# Designing a minibinder against an Acetobacter LprI-domain protein

The target is a lysozyme inhibitor LprI N-terminal domain-containing protein from Acetobacter, possibly a single domain of it. Its binding site is a helical surface of hydrophobic and charged side chains.

Target sequence: MTCPLSAQVVATRQRKAATQRKIGLFQAMADTLFIRADEQERWREACEASNNPDGAGTWQRLANHTRNEAHEYVRRIDLLQENLR

The binder has 63 residues, with two helices joined by a loop.

Starting sequence: MSRLARKVLQKYLAKLTEEERTFQAILSDLQNDGEAEQSDIRDTQDPIAGLQEKMAAVRKALA

In silico complex, binder last:
Amino acid sequence: MTCPLSAQVVATRQRKAATQRKIGLFQAMADTLFIRADEQERWREACEASNNPDGAGTWQRLANHTRNEAHEYVRRIDLLQENLR
Amino acid sequence: MSRLARKVLQKYLAKLTEEERTFQAILSDLQNDGEAEQSDIRDTQDPIAGLQEKMAAVRKALA
């Protein structure tokens, strides 16, 4: 135990950096999924415009699922941000 | 399959491919980062596997 306060400060900084890295990773995943959901919504609209209700329904379900996945990453980010205090 | 449906699936496949490239680049950076945790690597590998499953299903539909 050479310097408990200095070691504690370094360990705290490393823990916060690791948490912030995980937040960045999950944010990249959520951003990607929200962009995909927006494109799936445009494909749903294209199906409606061409009188393809079965295709529209498929893209709507996919867009909803994609948004739900993105929101799971947002929830994980919120929990990690609580750990940063 | 209609030509319109095929074009949409081809665009979807292209989108999924670009998403995989993004996460493969992140994975490569994590694997070269001495501070990355194994859980960071796994948390990046899991969405890559999901993308690969979706891409395989789309390729089968286009076949």

All structures here are models, and every outcome is predicted from them rather than measured. Each step tests a mutation against the reference, the best design so far, which is initially the starting sequence.

## Step 1: Leu16→Met

Leu16, in the binder's first helix, grazes target Arg36. Methionine is computed to be strongly unfavorable. The variant has no reliable pose, leaving the cause unclear.

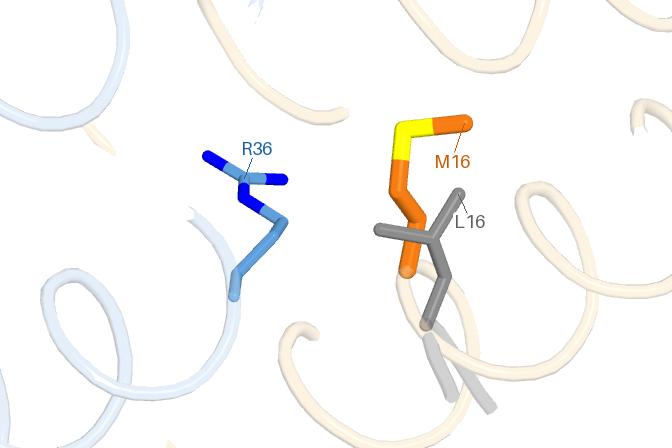
Leu16→Met beside target Arg36, with the old side chain gray, the new one orange and target residues blue. These views use one predicted model apiece and draw its polar contacts as dashes; the text follows the consensus of the predictions, so the two can differ.

## Step 2: Ala36→Lys

Ala36 lies in the binder's loop and makes no lasting target contact. Lysine is predicted to be highly unfavorable. It makes no lasting contact either, although the binder gains packing on target Leu25 and loses polar links to target Arg21 and Lys22. Added positive charge may suit that basic patch poorly.

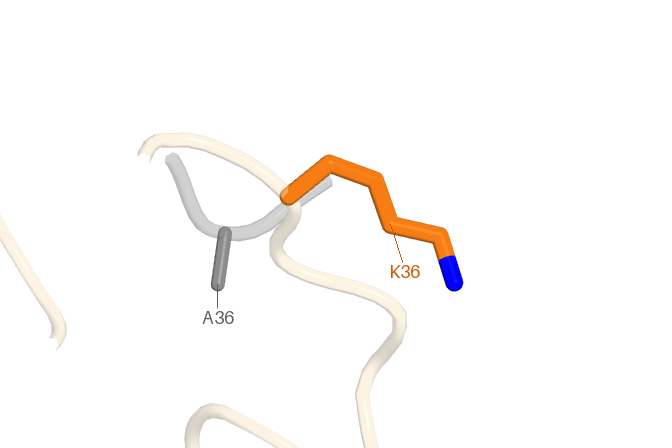
Ala36→Lys, with the old binder laid onto the new pose and no target residue close enough to draw.

## Step 3: Phe23→Leu

Phe23, in the binder's first helix, rests against target Met29 and Thr32. The computed effect of leucine is strongly unfavorable. No dependable pose emerges, perhaps because a smaller side chain cannot replace the ring's broad surface.

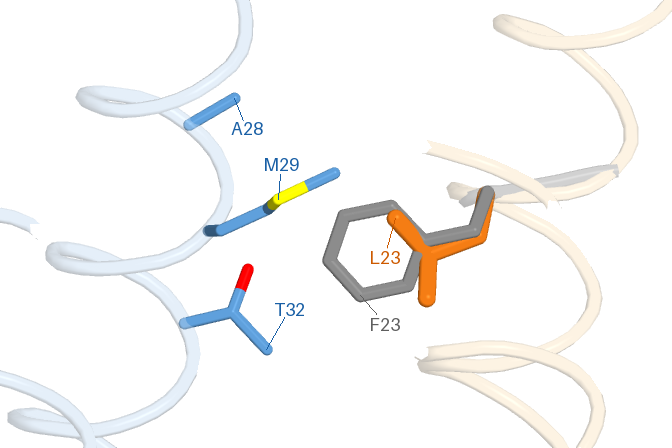
Phe23→Leu laid onto the reference pose, with target Ala28, Met29 and Thr32.

## Step 4: Leu16→Asp

This mutation puts an acid where binder Leu16 brushes target Arg36. It is computed to be very unfavorable. Aspartate forms a salt bridge with that arginine, but binder Phe23 loses contact with target Thr32. Since methionine also fares badly, leucine's particular shape may matter.

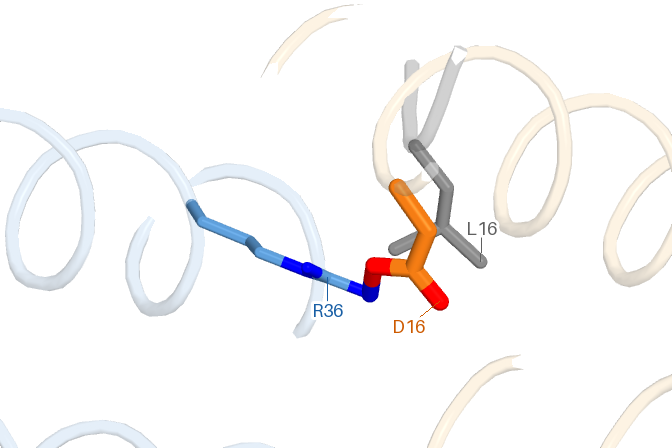
Leu16→Asp beside target Arg36.

## Step 5: Tyr12→Arg

Tyr12, in the binder's first helix, lies against target Trp43 and Trp59. Modeling finds arginine strongly unfavorable. The pose becomes uncertain, suggesting that the tryptophans prefer an aromatic partner to a flexible, charged one.

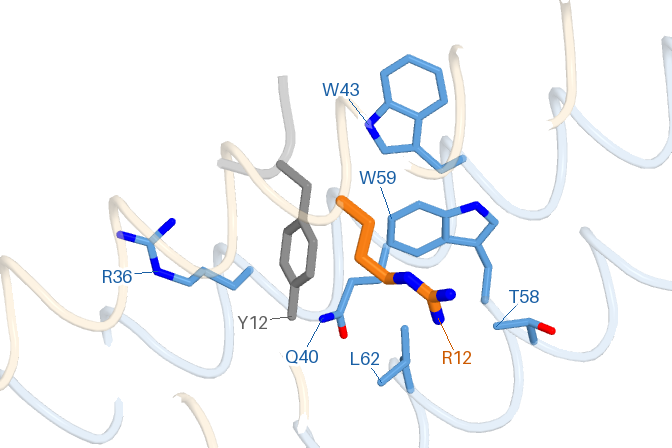
Tyr12→Arg with target Arg36, Gln40, Trp43, Thr58, Trp59 and Leu62.

## Step 6: Asp40→Gln

Asp40, in the binder's second helix, forms salt bridges with target Arg21 and Lys22. Glutamine is computed to be highly unfavorable. No trustworthy pose results, plausibly because a neutral amide cannot balance those positive charges.

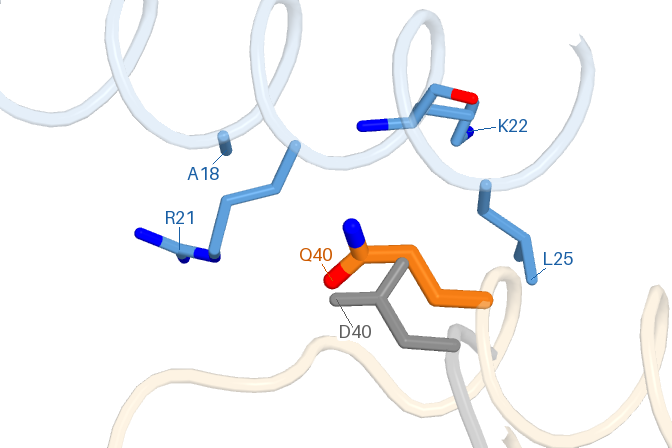
Asp40→Gln with target Ala18, Arg21, Lys22 and Leu25.

## Step 7: Asp33→Tyr

Asp33, in the binder's loop, only just reaches target Arg21. The prediction for tyrosine is unfavorable. The ring lies against that arginine, while the pose shifts and the binder's second helix loses polar links to target Arg21 and Lys22. Packing may be a poor substitute for a short acid here.

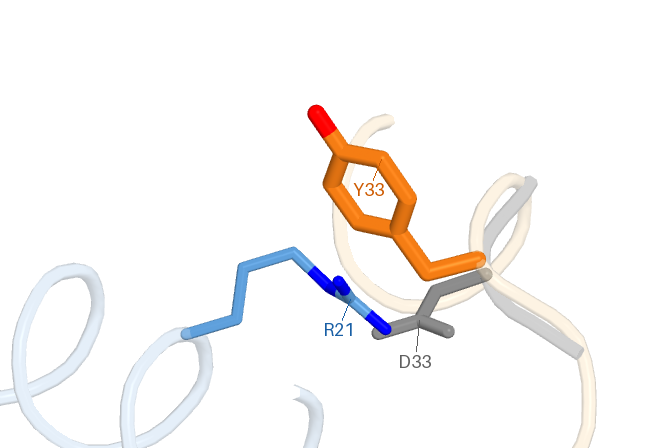
Asp33→Tyr beside target Arg21, with the old binder laid onto the new pose.

## Step 8: Asp33→Gln

Binder Asp33, lightly touching target Arg21, now becomes an amide. The change is computed to be strongly unfavorable. Glutamine packs against the arginine and hydrogen-bonds to it, but the pose shifts again. The missing negative charge may outweigh that new bond.

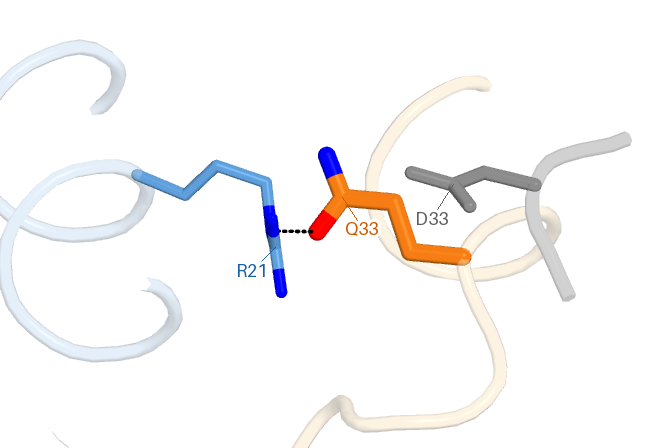
Asp33→Gln beside target Arg21.

## Step 9: Lys54→Asp

Lys54, in the binder's second helix, sits near the like charge of target Arg36. Reversing its charge is predicted to be very unfavorable. Although an acid might relieve repulsion, the model yields no reliable pose, and the contacts offer no explanation.

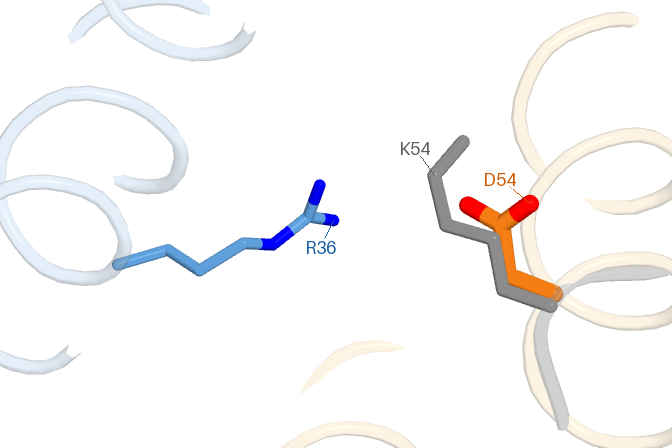
Lys54→Asp laid onto the reference pose, with target Arg36.

## Step 10: Met55→Lys

Met55, in the binder's second helix, has no persistent target contact. Lysine is computed to be unfavorable. It has no such contact either, so the interface does not explain the result; methionine may support the binder's own fold.

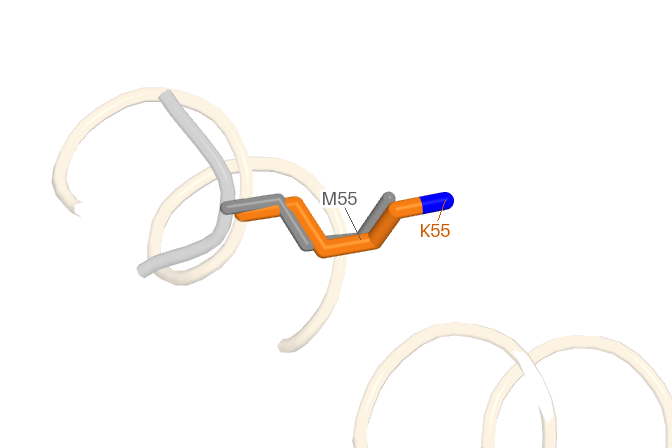
Met55→Lys, with no target residue close enough to draw.

## Step 11: Ile26→Asn

Ile26, in the binder's first helix, skims target Leu25. Asparagine has a strongly unfavorable predicted effect. It does pack against the leucine, but placing an amide on a hydrophobic surface probably costs hydrogen bonds to water.

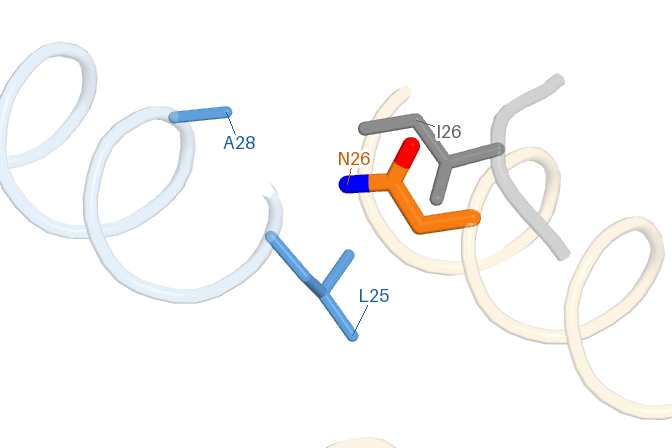
Ile26→Asn with target Leu25 and Ala28.

## Step 12: Phe23→Tyr

This mutation adds a hydroxyl to the binder ring that contacts target Met29 and Thr32. It is computed to be highly unfavorable. As with leucine, no dependable pose emerges, suggesting that the position needs both phenylalanine's shape and its nonpolar tip.

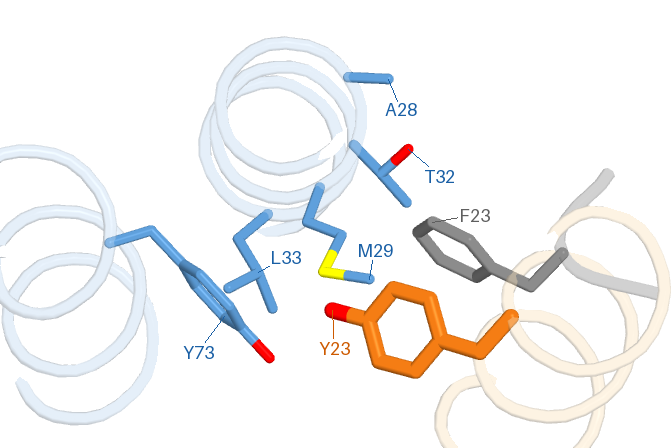
Phe23→Tyr with target Ala28, Met29, Thr32, Leu33 and Tyr73.

## Step 13: Glu35→Asp

Glu35, in the binder's loop, makes marginal contact with target Arg21. Aspartate is computed to be roughly neutral and is not carried forward. A backbone hydrogen bond to the arginine appears, and the conserved charge may explain the tolerance.

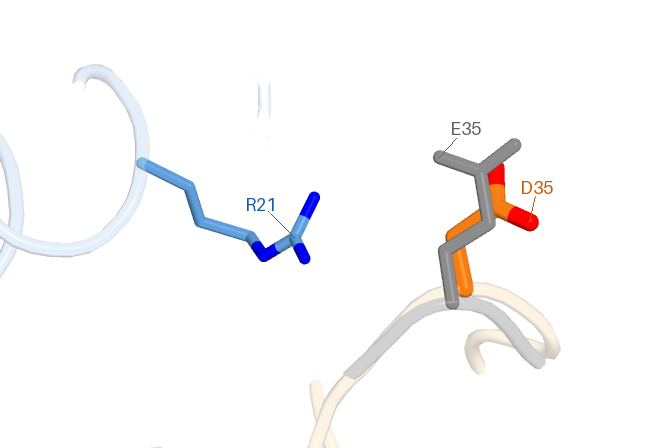
Glu35→Asp beside target Arg21.

## Step 14: Asp33→Glu

Binder Asp33, at the fringe of target Arg21, is lengthened by one methylene group. The predicted outcome is strongly unfavorable. The pose is uncertain despite the retained charge. Together with tyrosine and glutamine, this suggests that the position needs aspartate's short reach.

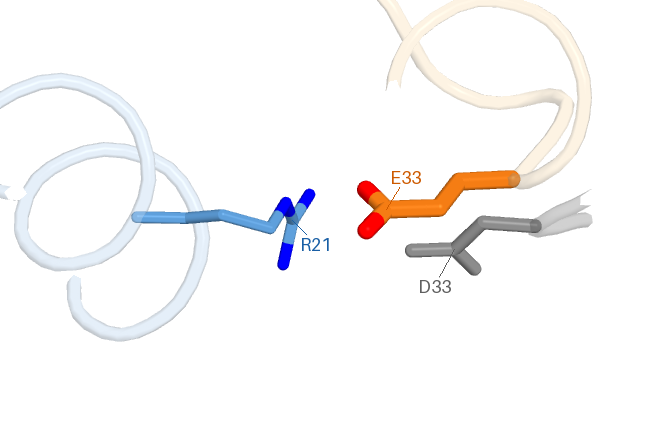
Asp33→Glu beside target Arg21.

## Step 15: Thr44→Val

Thr44, in the binder's second helix, lightly contacts target Leu25 and Met29. Valine is computed to be favorable, and this variant becomes the reference. Valine packs against target Met29, probably because a methyl group suits that nonpolar surface better than a hydroxyl. Binder Leu16 and Ile26 also settle against target Arg36 and Leu25, respectively.

Meanwhile, binder Ser39 and Asp43 lose their polar links to target Lys22, and binder Asp40 loses its salt bridge to target Arg21. The same losses occur in steps 2, 7, 8 and 11, so they cannot by themselves explain those outcomes.

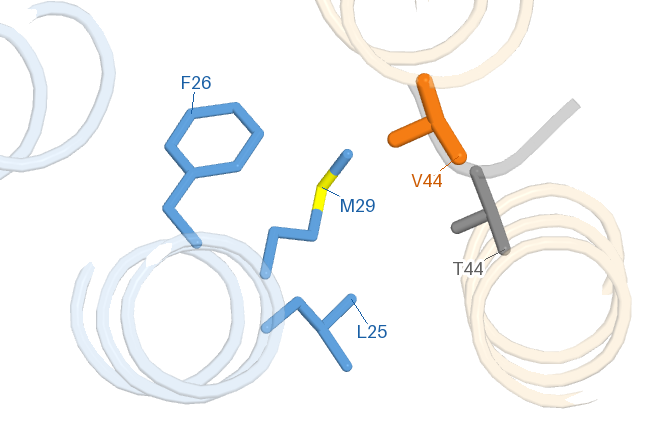
Thr44→Val with target Leu25, Phe26 and Met29.

## Step 16: Glu19→Asp

Glu19, in the binder's first helix, lies against target Thr32 and Arg36, forming a salt bridge with the latter. Shortening it is computed to be strongly unfavorable. Aspartate keeps these contacts, so they do not explain the result. Elsewhere, the binder loses packing on target Leu25 and a backbone hydrogen bond to target Tyr73, hinting at an indirect cost in this reference.

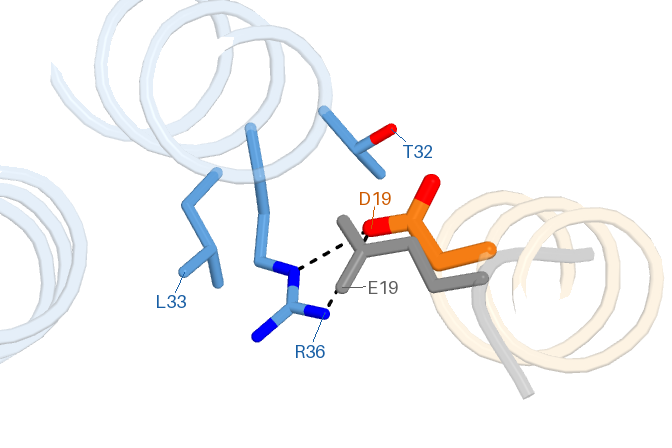
Glu19→Asp with target Thr32, Leu33 and Arg36.

## Step 17: Lys15→Ala

Lys15, in the binder's first helix, leans on target Arg36 and Glu39. Alanine makes little predicted difference and is not kept. It contacts target Arg36 and Trp43 in a shifted pose, where binder Val8 and Tyr12 leave that tryptophan and binder Lys11 meets target Trp59. Gains and losses may cancel.

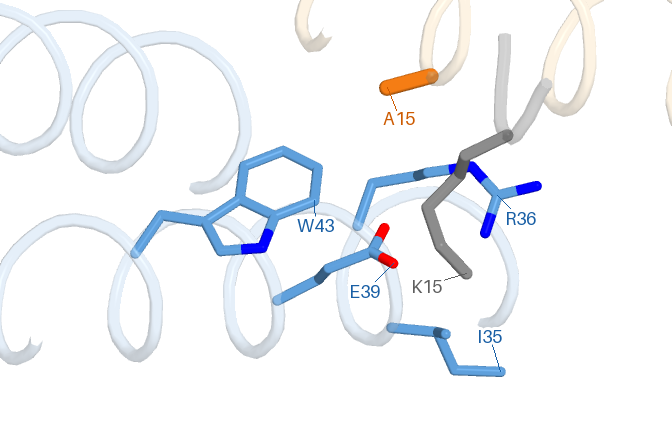
Lys15→Ala with target Ile35, Arg36, Glu39 and Trp43.

## Step 18: Asp43→Arg

Asp43, in the binder's second helix, now touches target Phe26, with a backbone hydrogen bond to target Tyr73 and a salt bridge to target Arg76. Arginine is computed to be favorable and joins Val44 in the reference.

It keeps the backbone bond and lies against target Arg76 despite their like charges. Binder Ile26 and Asp40 gain packing on target Ala28 and Phe26, respectively. The added packing may outweigh the electrostatic cost.

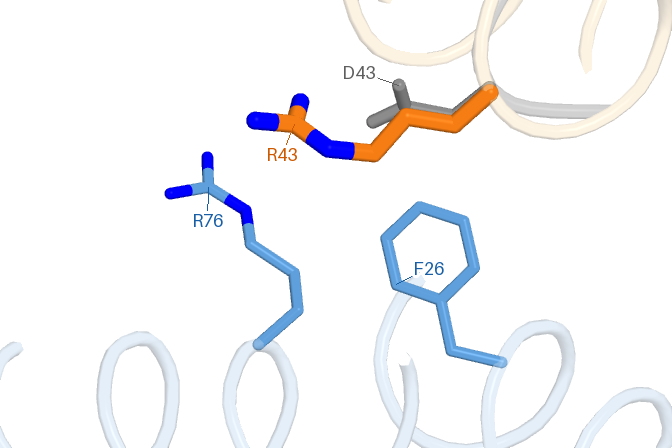
Asp43→Arg with target Phe26 and Arg76.

## Step 19: Glu19→Asp

In the binder carrying Arg43, Glu19 still contacts target Thr32 and pairs with target Arg36. Aspartate is computed to be about neutral this time, and the reference stands. The salt bridge and threonine contact persist, while binder Lys15 replaces Leu16 against target Arg36. The contrast with step 16 suggests that tolerance for a shorter acid depends on the rest of the interface.

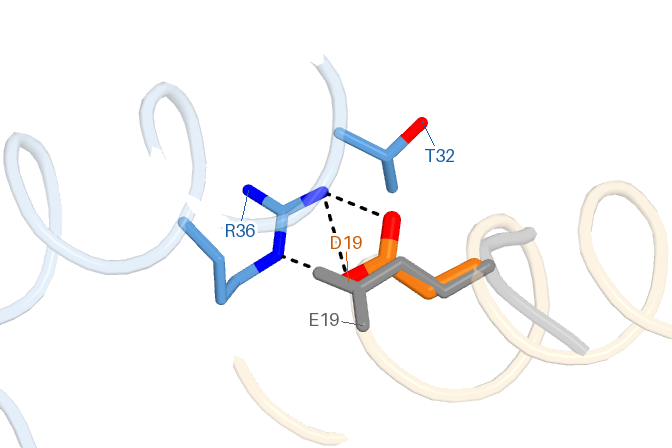
Glu19→Asp with target Thr32 and Arg36.

## The final design: Thr44→Val and Asp43→Arg

The best design carries these two mutations. It is computed to be far more favorable than the start, and its interface is predicted with confidence.

Final sequence: MSRLARKVLQKYLAKLTEEERTFQAILSDLQNDGEAEQSDIRRVQDPIAGLQEKMAAVRKALA

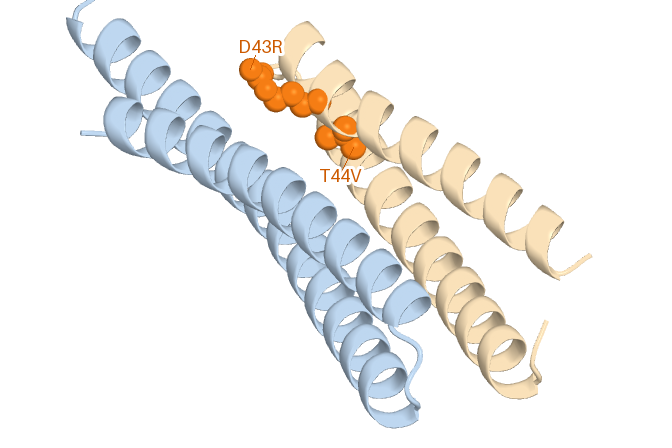
The final complex, with the target pale blue, the binder pale orange and the side chains changed by Thr44→Val and Asp43→Arg as orange spheres.

## What this target wants from a binder

The predictions favor a nonpolar center, with binder Phe23, Ile26, Val44 and Pro47 gathered around target Met29. Position 23 prefers phenylalanine to leucine or tyrosine, and positions 26 and 44 prefer branched hydrophobic side chains to the polar alternatives tested. At one end, binder Val8 and an aromatic Tyr12 cover target Trp43 and Trp59.

Around this center, the models favor acids facing basic residues: binder Glu19 with target Arg36, binder Asp33 with target Arg21, and binder Asp40 with target Lys22 and Arg76. Charge matching alone is an incomplete guide, however, since binder Arg43 and Lys54 are each preferred to aspartate beside a target arginine.

In the binder, the predictions argue against enlarging Asp33, neutralizing Asp40, exchanging Leu16 for methionine or aspartate, and placing lysine at position 36 or 55.